# Designing an antibody against a Methanoculleus Hsp20 protein

The target, an Hsp20/alpha crystallin family protein from Methanoculleus: MEPTVEIYTTDNDVTVAADLPGFEEHEIRLLFINGTLTIIAGESQVASIDLPPVDPDSMESRYRHGVLEVRFSRGRPIRID

The starting antibody Fv: VH: EVQLVESGGGLVQPGGSLRLSCAASGFTLSKYNIHWVRQAPGKGLEWVAYINTGNGDTYYADSVKGRFTISADTSKNTAYLQMNSLRAEDTAVYYCAREVRAIAGPAPEFDYWGQGTLVTVSS VL: DIQMTQSPSSLSASVGDRVTITCRASQSVSKYLAWYQQKPGKAPKLLIYSTSILQSGVPSRFSGSRSGTDFTLTISSLQPEDFATYYCQQLSGNNTFTFGQGTKVEIK

A model of the two together, with the target as the first chain:
Amino acid sequence: MEPTVEIYTTDNDVTVAADLPGFEEHEIRLLFINGTLTIIAGESQVASIDLPPVDPDSMESRYRHGVLEVRFSRGRPIRID
Amino acid sequence: EVQLVESGGGLVQPGGSLRLSCAASGFTLSKYNIHWVRQAPGKGLEWVAYINTGNGDTYYADSVKGRFTISADTSKNTAYLQMNSLRAEDTAVYYCAREVRAIAGPAPEFDYWGQGTLVTVSS
Amino acid sequence: DIQMTQSPSSLSASVGDRVTITCRASQSVSKYLAWYQQKPGKAPKLLIYSTSILQSGVPSRFSGSRSGTDFTLTISSLQPEDFATYYCQQLSGNNTFTFGQGTKVEIK
Repeated sequence: MEPTVEIYTTDNDVTVAADLPGFEEHEIRLLFINGTLTIIAGESQVASIDLPPVDPDSMESRYRHGVLEVRFSRGRPIRID
Repeated sequence: EVQLVESGGGLVQPGGSLRLSCAASGFTLSKYNIHWVRQAPGKGLEWVAYINTGNGDTYYADSVKGRFTISADTSKNTAYLQMNSLRAEDTAVYYCAREVRAIAGPAPEFDYWGQGTLVTVSS
Repeated sequence: DIQMTQSPSSLSASVGDRVTITCRASQSVSKYLAWYQQKPGKAPKLLIYSTSILQSGVPSRFSGSRSGTDFTLTISSLQPEDFATYYCQQLSGNNTFTFGQGTKVEIK
């Protein structure tokens, strides 16, 4: 079954949900670099997602029943002169 | 916005001690692993140590173990490298670097680096 | 502990040349390898992460790949701003890290 990735945005949060059936939590690696979330499961990159503005320091994850959830707080707007 | 600024380098005699500082701004230090990497003049990069600032765990290269101590003061958003029993081969530019946000273990990807501070160990 | 042997240690090339740099791990290791570019008097800059993913702003002429314990950085058509020293880094086990020795790319 192919991984499915969805992005949910509220006023306060950005949440990324990924279906990763067949993977244990210790097989999942998350990297957040320059606004891009990279999800690796086992030995494969399953997603590389450019997120809307988020606070990188707020990154949290949870993995239950084969579903990965990564949550960020909305970032402050980028200042424009 | 994200900046790392090293300080505390200088000239020191063999057997001496020196403490380096890595002042962080634009991010919360306690959320990131912080590394020290050194580069002897005209030579390549050598990884030295890191601290998991969230839980306080520290790790060292064999070449410095027992002589160097990495620490962090999260209230000052600053990491430190205490260097004791210095030797000539410790002469290098010392960089601090921030490991990317990663979950499930440490990562070799360091996305922000300071400008470096020179340590010279010479008679 | 894992050792990273980087080759060549230096090379001379002309603008437009294809350049290949290799890091070999002494043992089978994770797929997580980073490539850095360093210009004289500057701190290193992360170029490629997770073996093959280009950092934002890195030109598409750069690519990274893996075959077993061999990791390769390729520059498909060398440009004047690419003359620099390149380093790989990987986890060496026991929460420690190892840089390759570096490859200096010079103007022919």

Antibody residues are marked HC (heavy chain) or LC (light chain), and unmarked residues are the target's. Numbering runs sequentially along each chain.

The site centers on the target strand from Ile28 to Ile33, whose backbone pairs with CDR-H3. CDR-H1 meets Asp57 in a nearby helix, while the light chain covers Thr38, Ile40, Glu43 and Gln45. All structures and binding outcomes here are computed predictions, untested by experiment.

## The heavy-chain loops and their light-chain neighbors

The first variant has arginine in place of HC Phe27 and tyrosine in place of HC Ala107. The phenylalanine grazes Asp57, and the alanine grazes Arg29 and Leu31. Does the pair cost any predicted binding?

Result: Yes, a great deal. No reliable bound pose emerges. Tyrosine may crowd the strand, but neither replacement can be blamed individually.

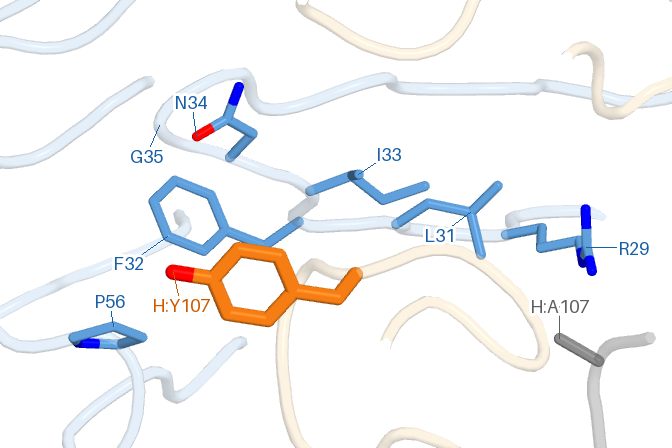
Tyrosine (orange) in place of HC Ala107 (gray), overlaid on the earlier pose, with target residues including Arg29, Leu31 and Ile33 in blue. The close-ups each come from a single predicted structure, whose polar contacts are dashed; the text goes by what most predictions agree on, which may be fewer bonds.

HC Arg101 pairs its backbone with Phe32 and both hydrogen-bonds to and rests against Met59. LC Lys31 contacts Gly42 and Glu43, and LC Ile53 lies against Gln45. Is predicted binding gained or reduced with methionine in place of HC Arg101, arginine in place of LC Lys31 and threonine in place of LC Ile53?

Result: Sharply reduced, leaving the pose uncertain. Methionine lacks arginine's side-chain hydrogen-bond donors, one possible cause among several.

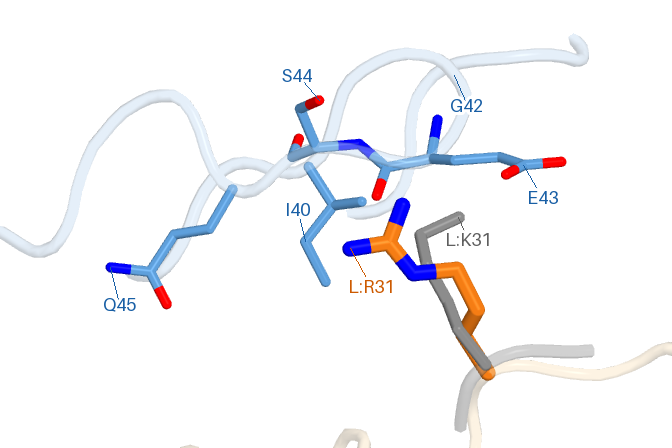
Arginine in place of LC Lys31, overlaid on the earlier pose near Gly42, Glu43 and Ser44.

Another variant has proline in place of HC Thr28, serine in place of HC Ala107 and methionine in place of HC Glu109. The threonine hydrogen-bonds to Asp57, the alanine brushes Arg29 and Leu31, and the glutamate forms a salt bridge with Arg29. Where is it predicted to land relative to the best design so far?

Result: Below it, with no dependable pose. Proline cannot donate hydrogen bonds and methionine has no charge, so polar contacts may suffer in both loops.

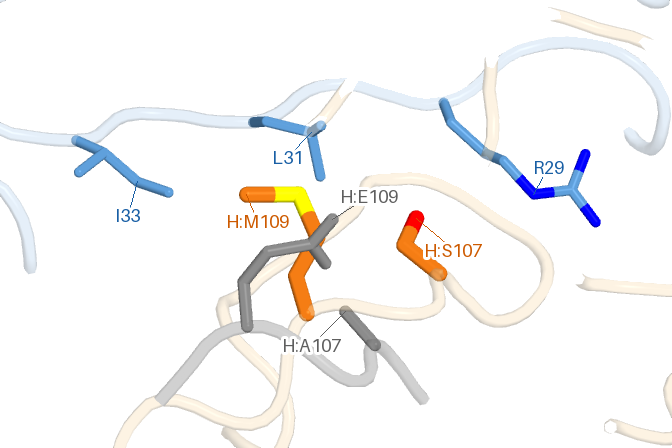
Methionine in place of HC Glu109 and serine in place of HC Ala107, with Arg29, Leu31 and Ile33.

LC Leu91, in CDR-L3, makes no consistent contact with the target. Is predicted binding lost with tyrosine in its place?

Result: Yes, it declines steeply, and the antibody cannot be placed with confidence. Target contacts do not explain this, though the ring might disturb neighboring antibody loops.

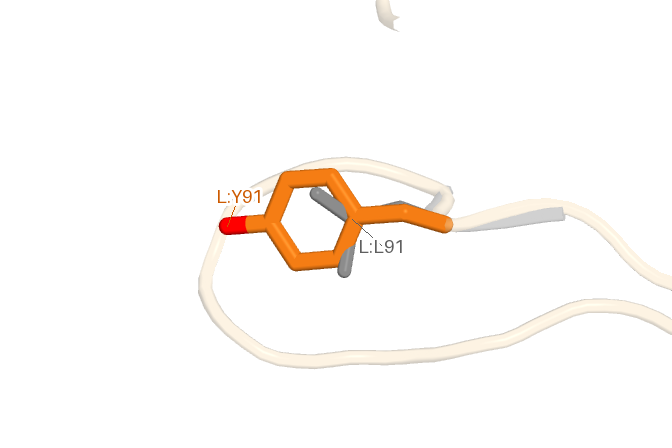
Tyrosine in place of LC Leu91, overlaid on the earlier pose, with no target residue close enough to show.

HC Tyr32, in CDR-H1, hydrogen-bonds to Asp57. Might a variant with arginine in its place be expected to bind more poorly?

Result: No; it is expected to bind better, and it succeeds the starting antibody as the best design so far. HC Arg32 forms a salt bridge with Asp57, while HC Thr28 loses a hydrogen bond there. Pairing opposite charges probably outweighs that loss.

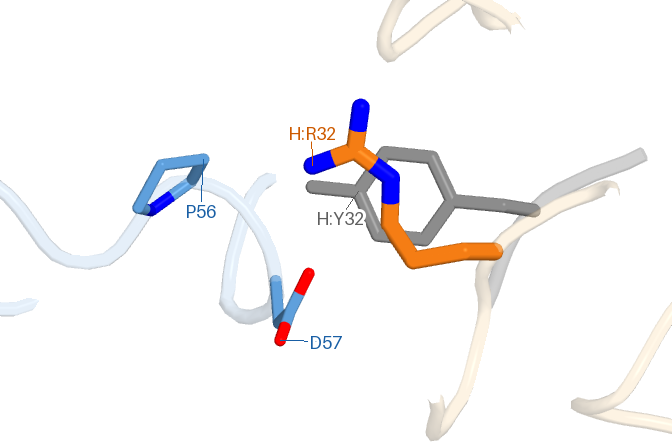
Arginine in place of HC Tyr32, with Pro56 and Asp57.

## The light-chain face

LC Tyr32 rests against Arg29 and Ile40 and hydrogen-bonds to the Gly42 backbone, while LC Tyr49 and LC Gln55 contact Ile33. Is there a predicted cost to arginine in place of LC Tyr32, with leucine in place of both LC Tyr49 and LC Gln55?

Result: No; modelled binding roughly holds, but the replacements are not kept. The pose shifts, and both leucines meet Leu31. LC Arg32 hydrogen-bonds to the His26 backbone but sits near the likewise positive Arg29. CDR-H1 trades its Asp57 salt bridge for hydrogen bonds, and CDR-H3 loses contacts with Phe32 and Ile33. Gains and losses seem to cancel.

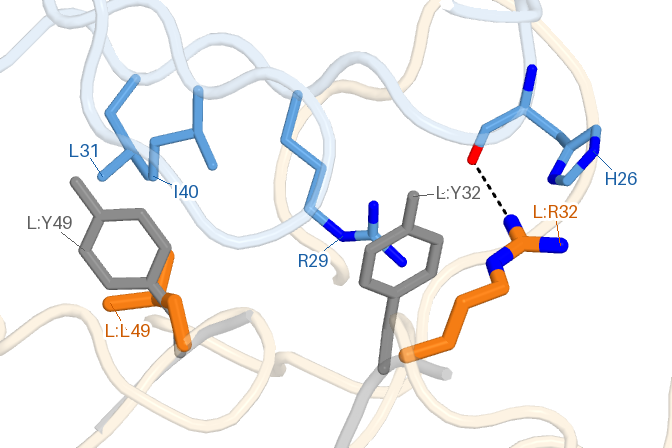
Arginine in place of LC Tyr32 and leucine in place of LC Tyr49, with the earlier antibody overlaid on the new pose near His26, Arg29, Leu31 and Ile40.

LC Ile53, in CDR-L2, lies against Gln45. Is predicted binding gained or reduced with valine in its place?

Result: Reduced. Valine, one carbon smaller, hardly reaches Gln45, which suggests that the extra reach is useful in this design.

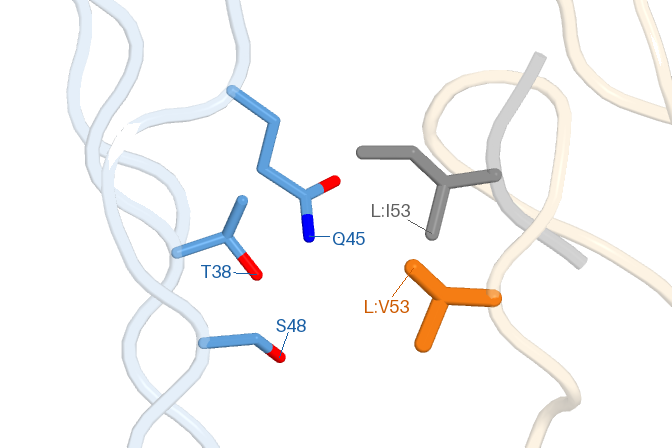
Valine in place of LC Ile53, with Thr38, Gln45 and Ser48.

## CDR-H3 along the target strand

HC Ala102 lightly touches Leu30, Leu31 and Met59. With isoleucine in its place, where is the variant predicted to land against the best design so far?

Result: Below it. Isoleucine reaches Arg29, but HC Ile103 loses its backbone hydrogen bond with Leu30. The branched side chain may pry the loop off the strand.

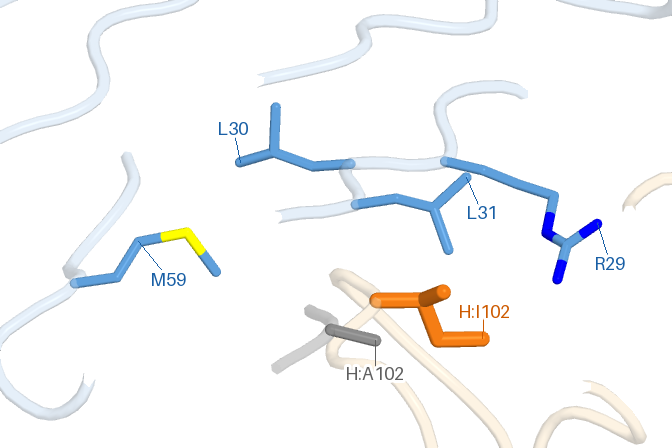
Isoleucine in place of HC Ala102, with Arg29, Leu30, Leu31 and Met59.

HC Val100 makes a hydrophobic contact with Ile33. Is predicted binding lost with methionine in its place?

Result: Yes, heavily, and no trustworthy pose remains. Methionine is also hydrophobic, so its length and flexibility are the likelier problem.

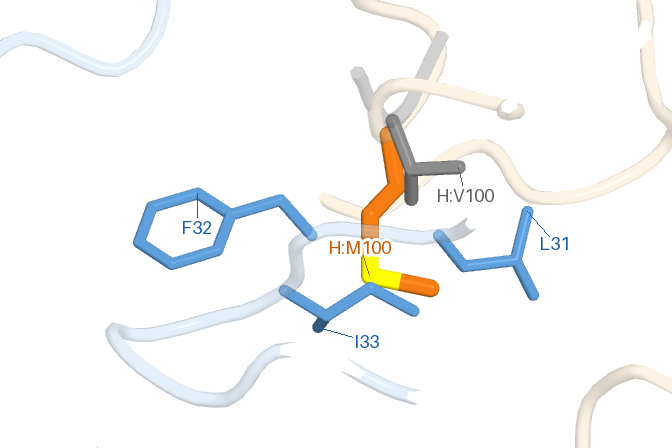
Methionine in place of HC Val100, overlaid on the earlier pose near Leu31, Phe32 and Ile33.

The next variant has leucine in place of HC Val100, proline in place of HC Arg101 and arginine in place of LC Lys31. The original heavy-chain pair contacts Ile33, Phe32 and Met59, and the lysine forms a salt bridge with Glu43. Might poorer binding be expected?

Result: Yes, far poorer binding is expected, and the pose is unresolved. Proline has no backbone NH and could spoil the pairing with Phe32, although the other replacements may contribute.

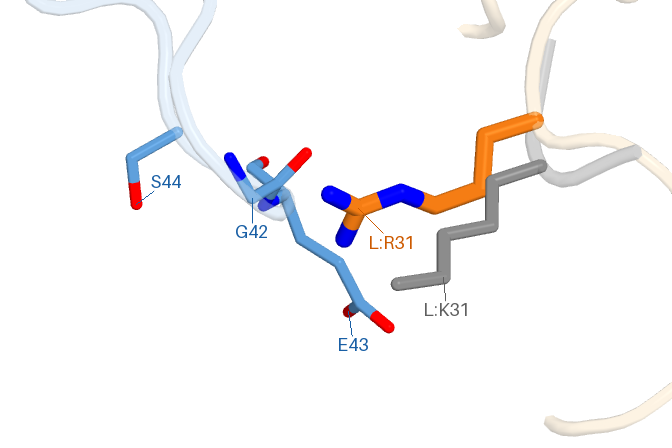
Arginine in place of LC Lys31, overlaid on the earlier pose beside Gly42, Glu43 and Ser44.

## CDR-L2 and the surroundings of Arg29

LC Ser52 has no lasting target contact, and LC Ile53 meets Gln45. Does asparagine in place of LC Ser52, with valine in place of LC Ile53, cost any predicted binding?

Result: Yes, much is lost, and there is no reliable pose. Valine alone is already unfavorable, but the contacts do not explain the further drop.

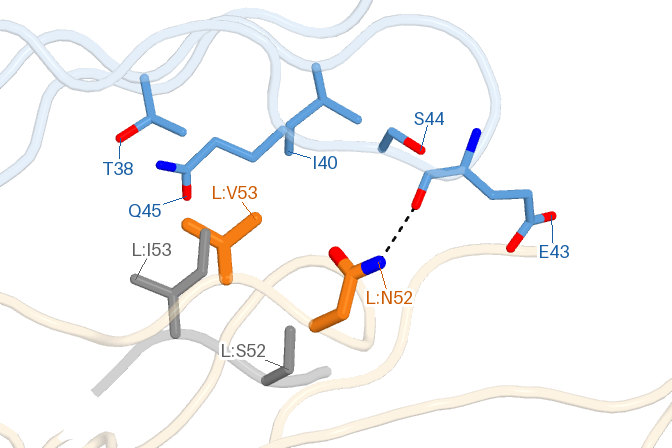
Asparagine in place of LC Ser52 and valine in place of LC Ile53, near Thr38, Glu43 and Gln45.

HC Pro108 grazes Arg29, the framework residue LC Tyr49 rests against Ile33, and LC Ser50 brushes Leu31 and Ile40. Is predicted binding gained or reduced with aspartate in place of HC Pro108, leucine in place of LC Tyr49 and tyrosine in place of LC Ser50?

Result: Greatly reduced, with the bound arrangement in doubt. Removing proline may loosen CDR-H3, or the new tyrosine may lack room.

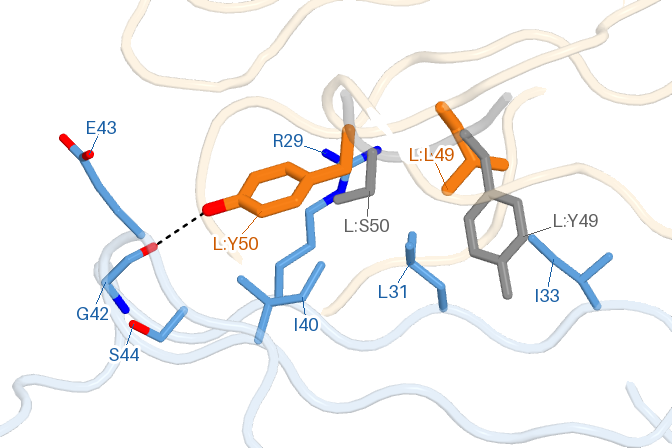
Leucine in place of LC Tyr49 and tyrosine in place of LC Ser50, near Arg29, Leu31, Ile33 and Ile40.

HC Ala104 only skims Ile28, LC Ser52 has no steady partner, and LC Ile53 contacts Gln45. With proline in place of HC Ala104, asparagine in place of LC Ser52 and valine in place of LC Ile53, where is the variant predicted to land against the best design so far?

Result: Far above it, and all three replacements carry forward. HC Pro104 settles against Arg29, and HC Glu109 gains contact with Leu31. LC Asn52 finds no steady partner, and LC Val53 hardly reaches Gln45. Because the light-chain pair fares badly alone, the proline makes the difference, perhaps by stiffening CDR-H3 in a shape that fits the strand.

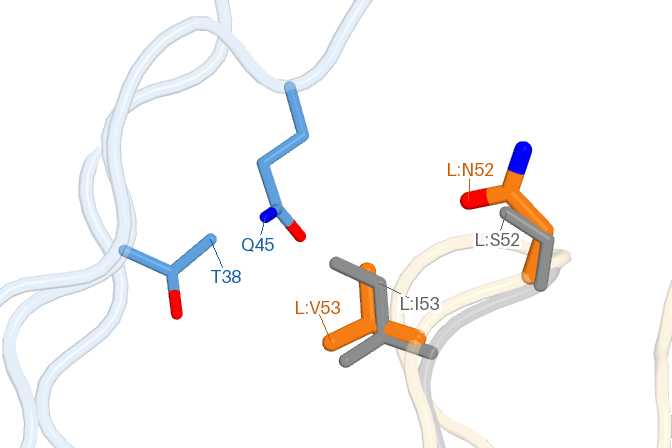
Asparagine in place of LC Ser52 and valine in place of LC Ile53, with Thr38 and Gln45.

LC Tyr32 lies against Arg29, while LC Asn52 has no consistent target contact. Is predicted binding lost with isoleucine in place of LC Tyr32 and arginine in place of LC Asn52?

Result: No, it is gained, and both replacements are kept. LC Ile32 preserves the Arg29 contact, and LC Arg52 forms a salt bridge with Glu43 and a hydrogen bond to its backbone. LC Val53 now meets Gln45, and LC Tyr49 gains contact with Leu31 as HC Glu109 loses it. The new charge pair is a plausible cause, though neither replacement is tested alone.

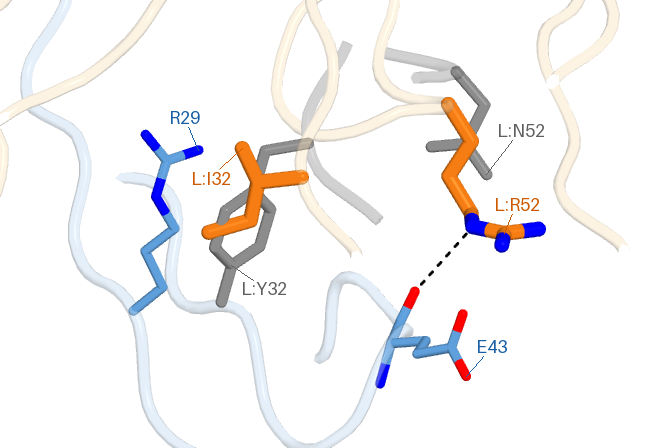
Isoleucine in place of LC Tyr32 and arginine in place of LC Asn52, with Arg29 and Glu43.

## CDR-H3 beside Arg29 and Leu31

HC Ala102 now lightly touches Arg29, Leu30, Leu31 and Met59. Might a variant with tryptophan in its place be expected to bind more poorly?

Result: Yes, much poorer binding is expected, with no convincing pose. As with isoleucine, there seems to be too little room beside the paired backbones.

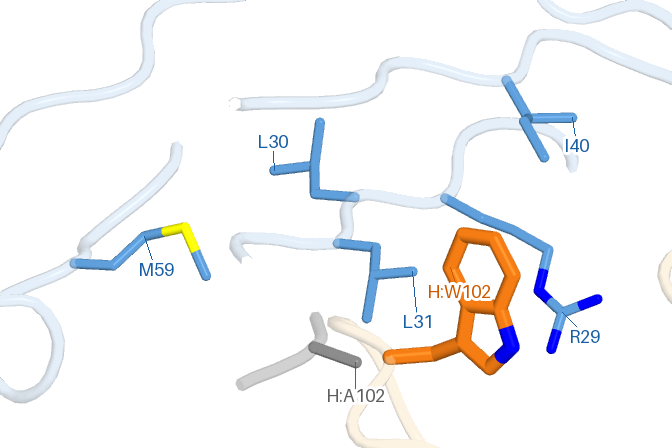
Tryptophan in place of HC Ala102, overlaid on the earlier pose near Arg29, Leu30, Leu31 and Met59.

HC Glu109 forms a salt bridge with Arg29. Does aspartate in its place cost any predicted binding?

Result: Yes, the cost is large. Aspartate loses the bridge and only grazes Leu31. HC Pro104 gains a backbone hydrogen bond to Arg29, but LC Ser50 loses its own bond there, and packing is lost at Pro56 and Thr38. The charge is unchanged, so the shorter side chain probably cannot reach.

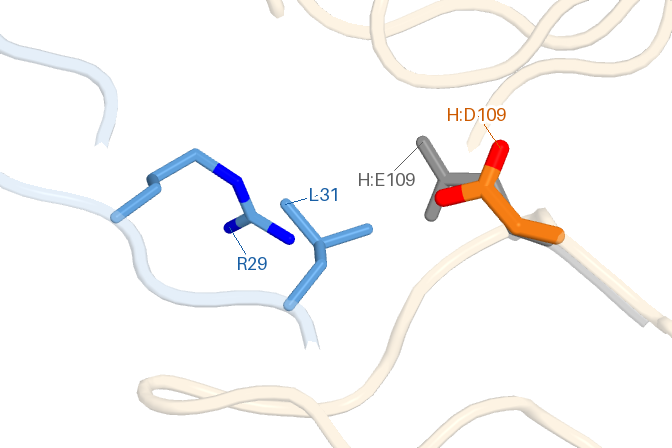
Aspartate in place of HC Glu109, with Arg29 and Leu31.

## The whole interface

The best design overall: VH: EVQLVESGGGLVQPGGSLRLSCAASGFTLSKRNIHWVRQAPGKGLEWVAYINTGNGDTYYADSVKGRFTISADTSKNTAYLQMNSLRAEDTAVYYCAREVRAIPGPAPEFDYWGQGTLVTVSS VL: DIQMTQSPSSLSASVGDRVTITCRASQSVSKILAWYQQKPGKAPKLLIYSTRVLQSGVPSRFSGSRSGTDFTLTISSLQPEDFATYYCQQLSGNNTFTFGQGTKVEIK

It carries HC Arg32, HC Pro104, LC Ile32, LC Arg52 and LC Val53. Its interface is modelled with confidence, and it is predicted to bind far better than the starting antibody.

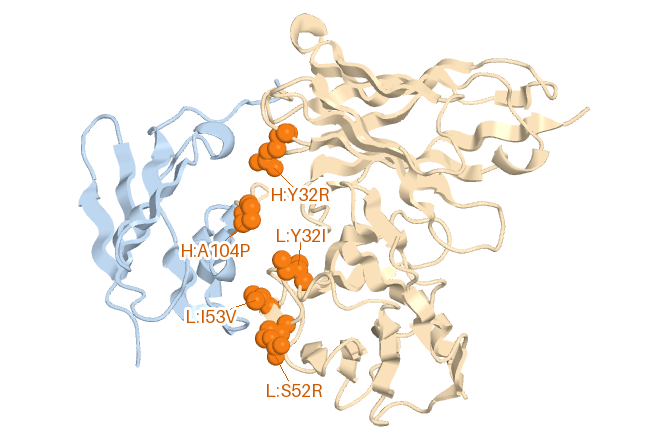
The final complex, with the target pale blue, the antibody pale orange and side chains that differ from the start as orange spheres.

The predictions favor a CDR-H3 that lies along the target strand, with HC Arg101 and HC Ile103 pairing their backbones with Phe32 and Leu30. Around them they favor compact valine at HC 100, small alanine at HC 102 and rigid proline at HC 104. On the light chain, LC Tyr49 covers Leu31, Ile33 and Thr38.

They also favor opposite charges on long side chains: arginine at HC 32 for Asp57, glutamate at HC 109 for Arg29 and, less certainly, arginine at LC 52 for Glu43.

They disfavor bulk at HC 102, methionine at HC 100, a shorter acid at HC 109 and tyrosine at LC 91. Replacing HC Arg101 also looks risky, although that evidence comes only from combined replacements.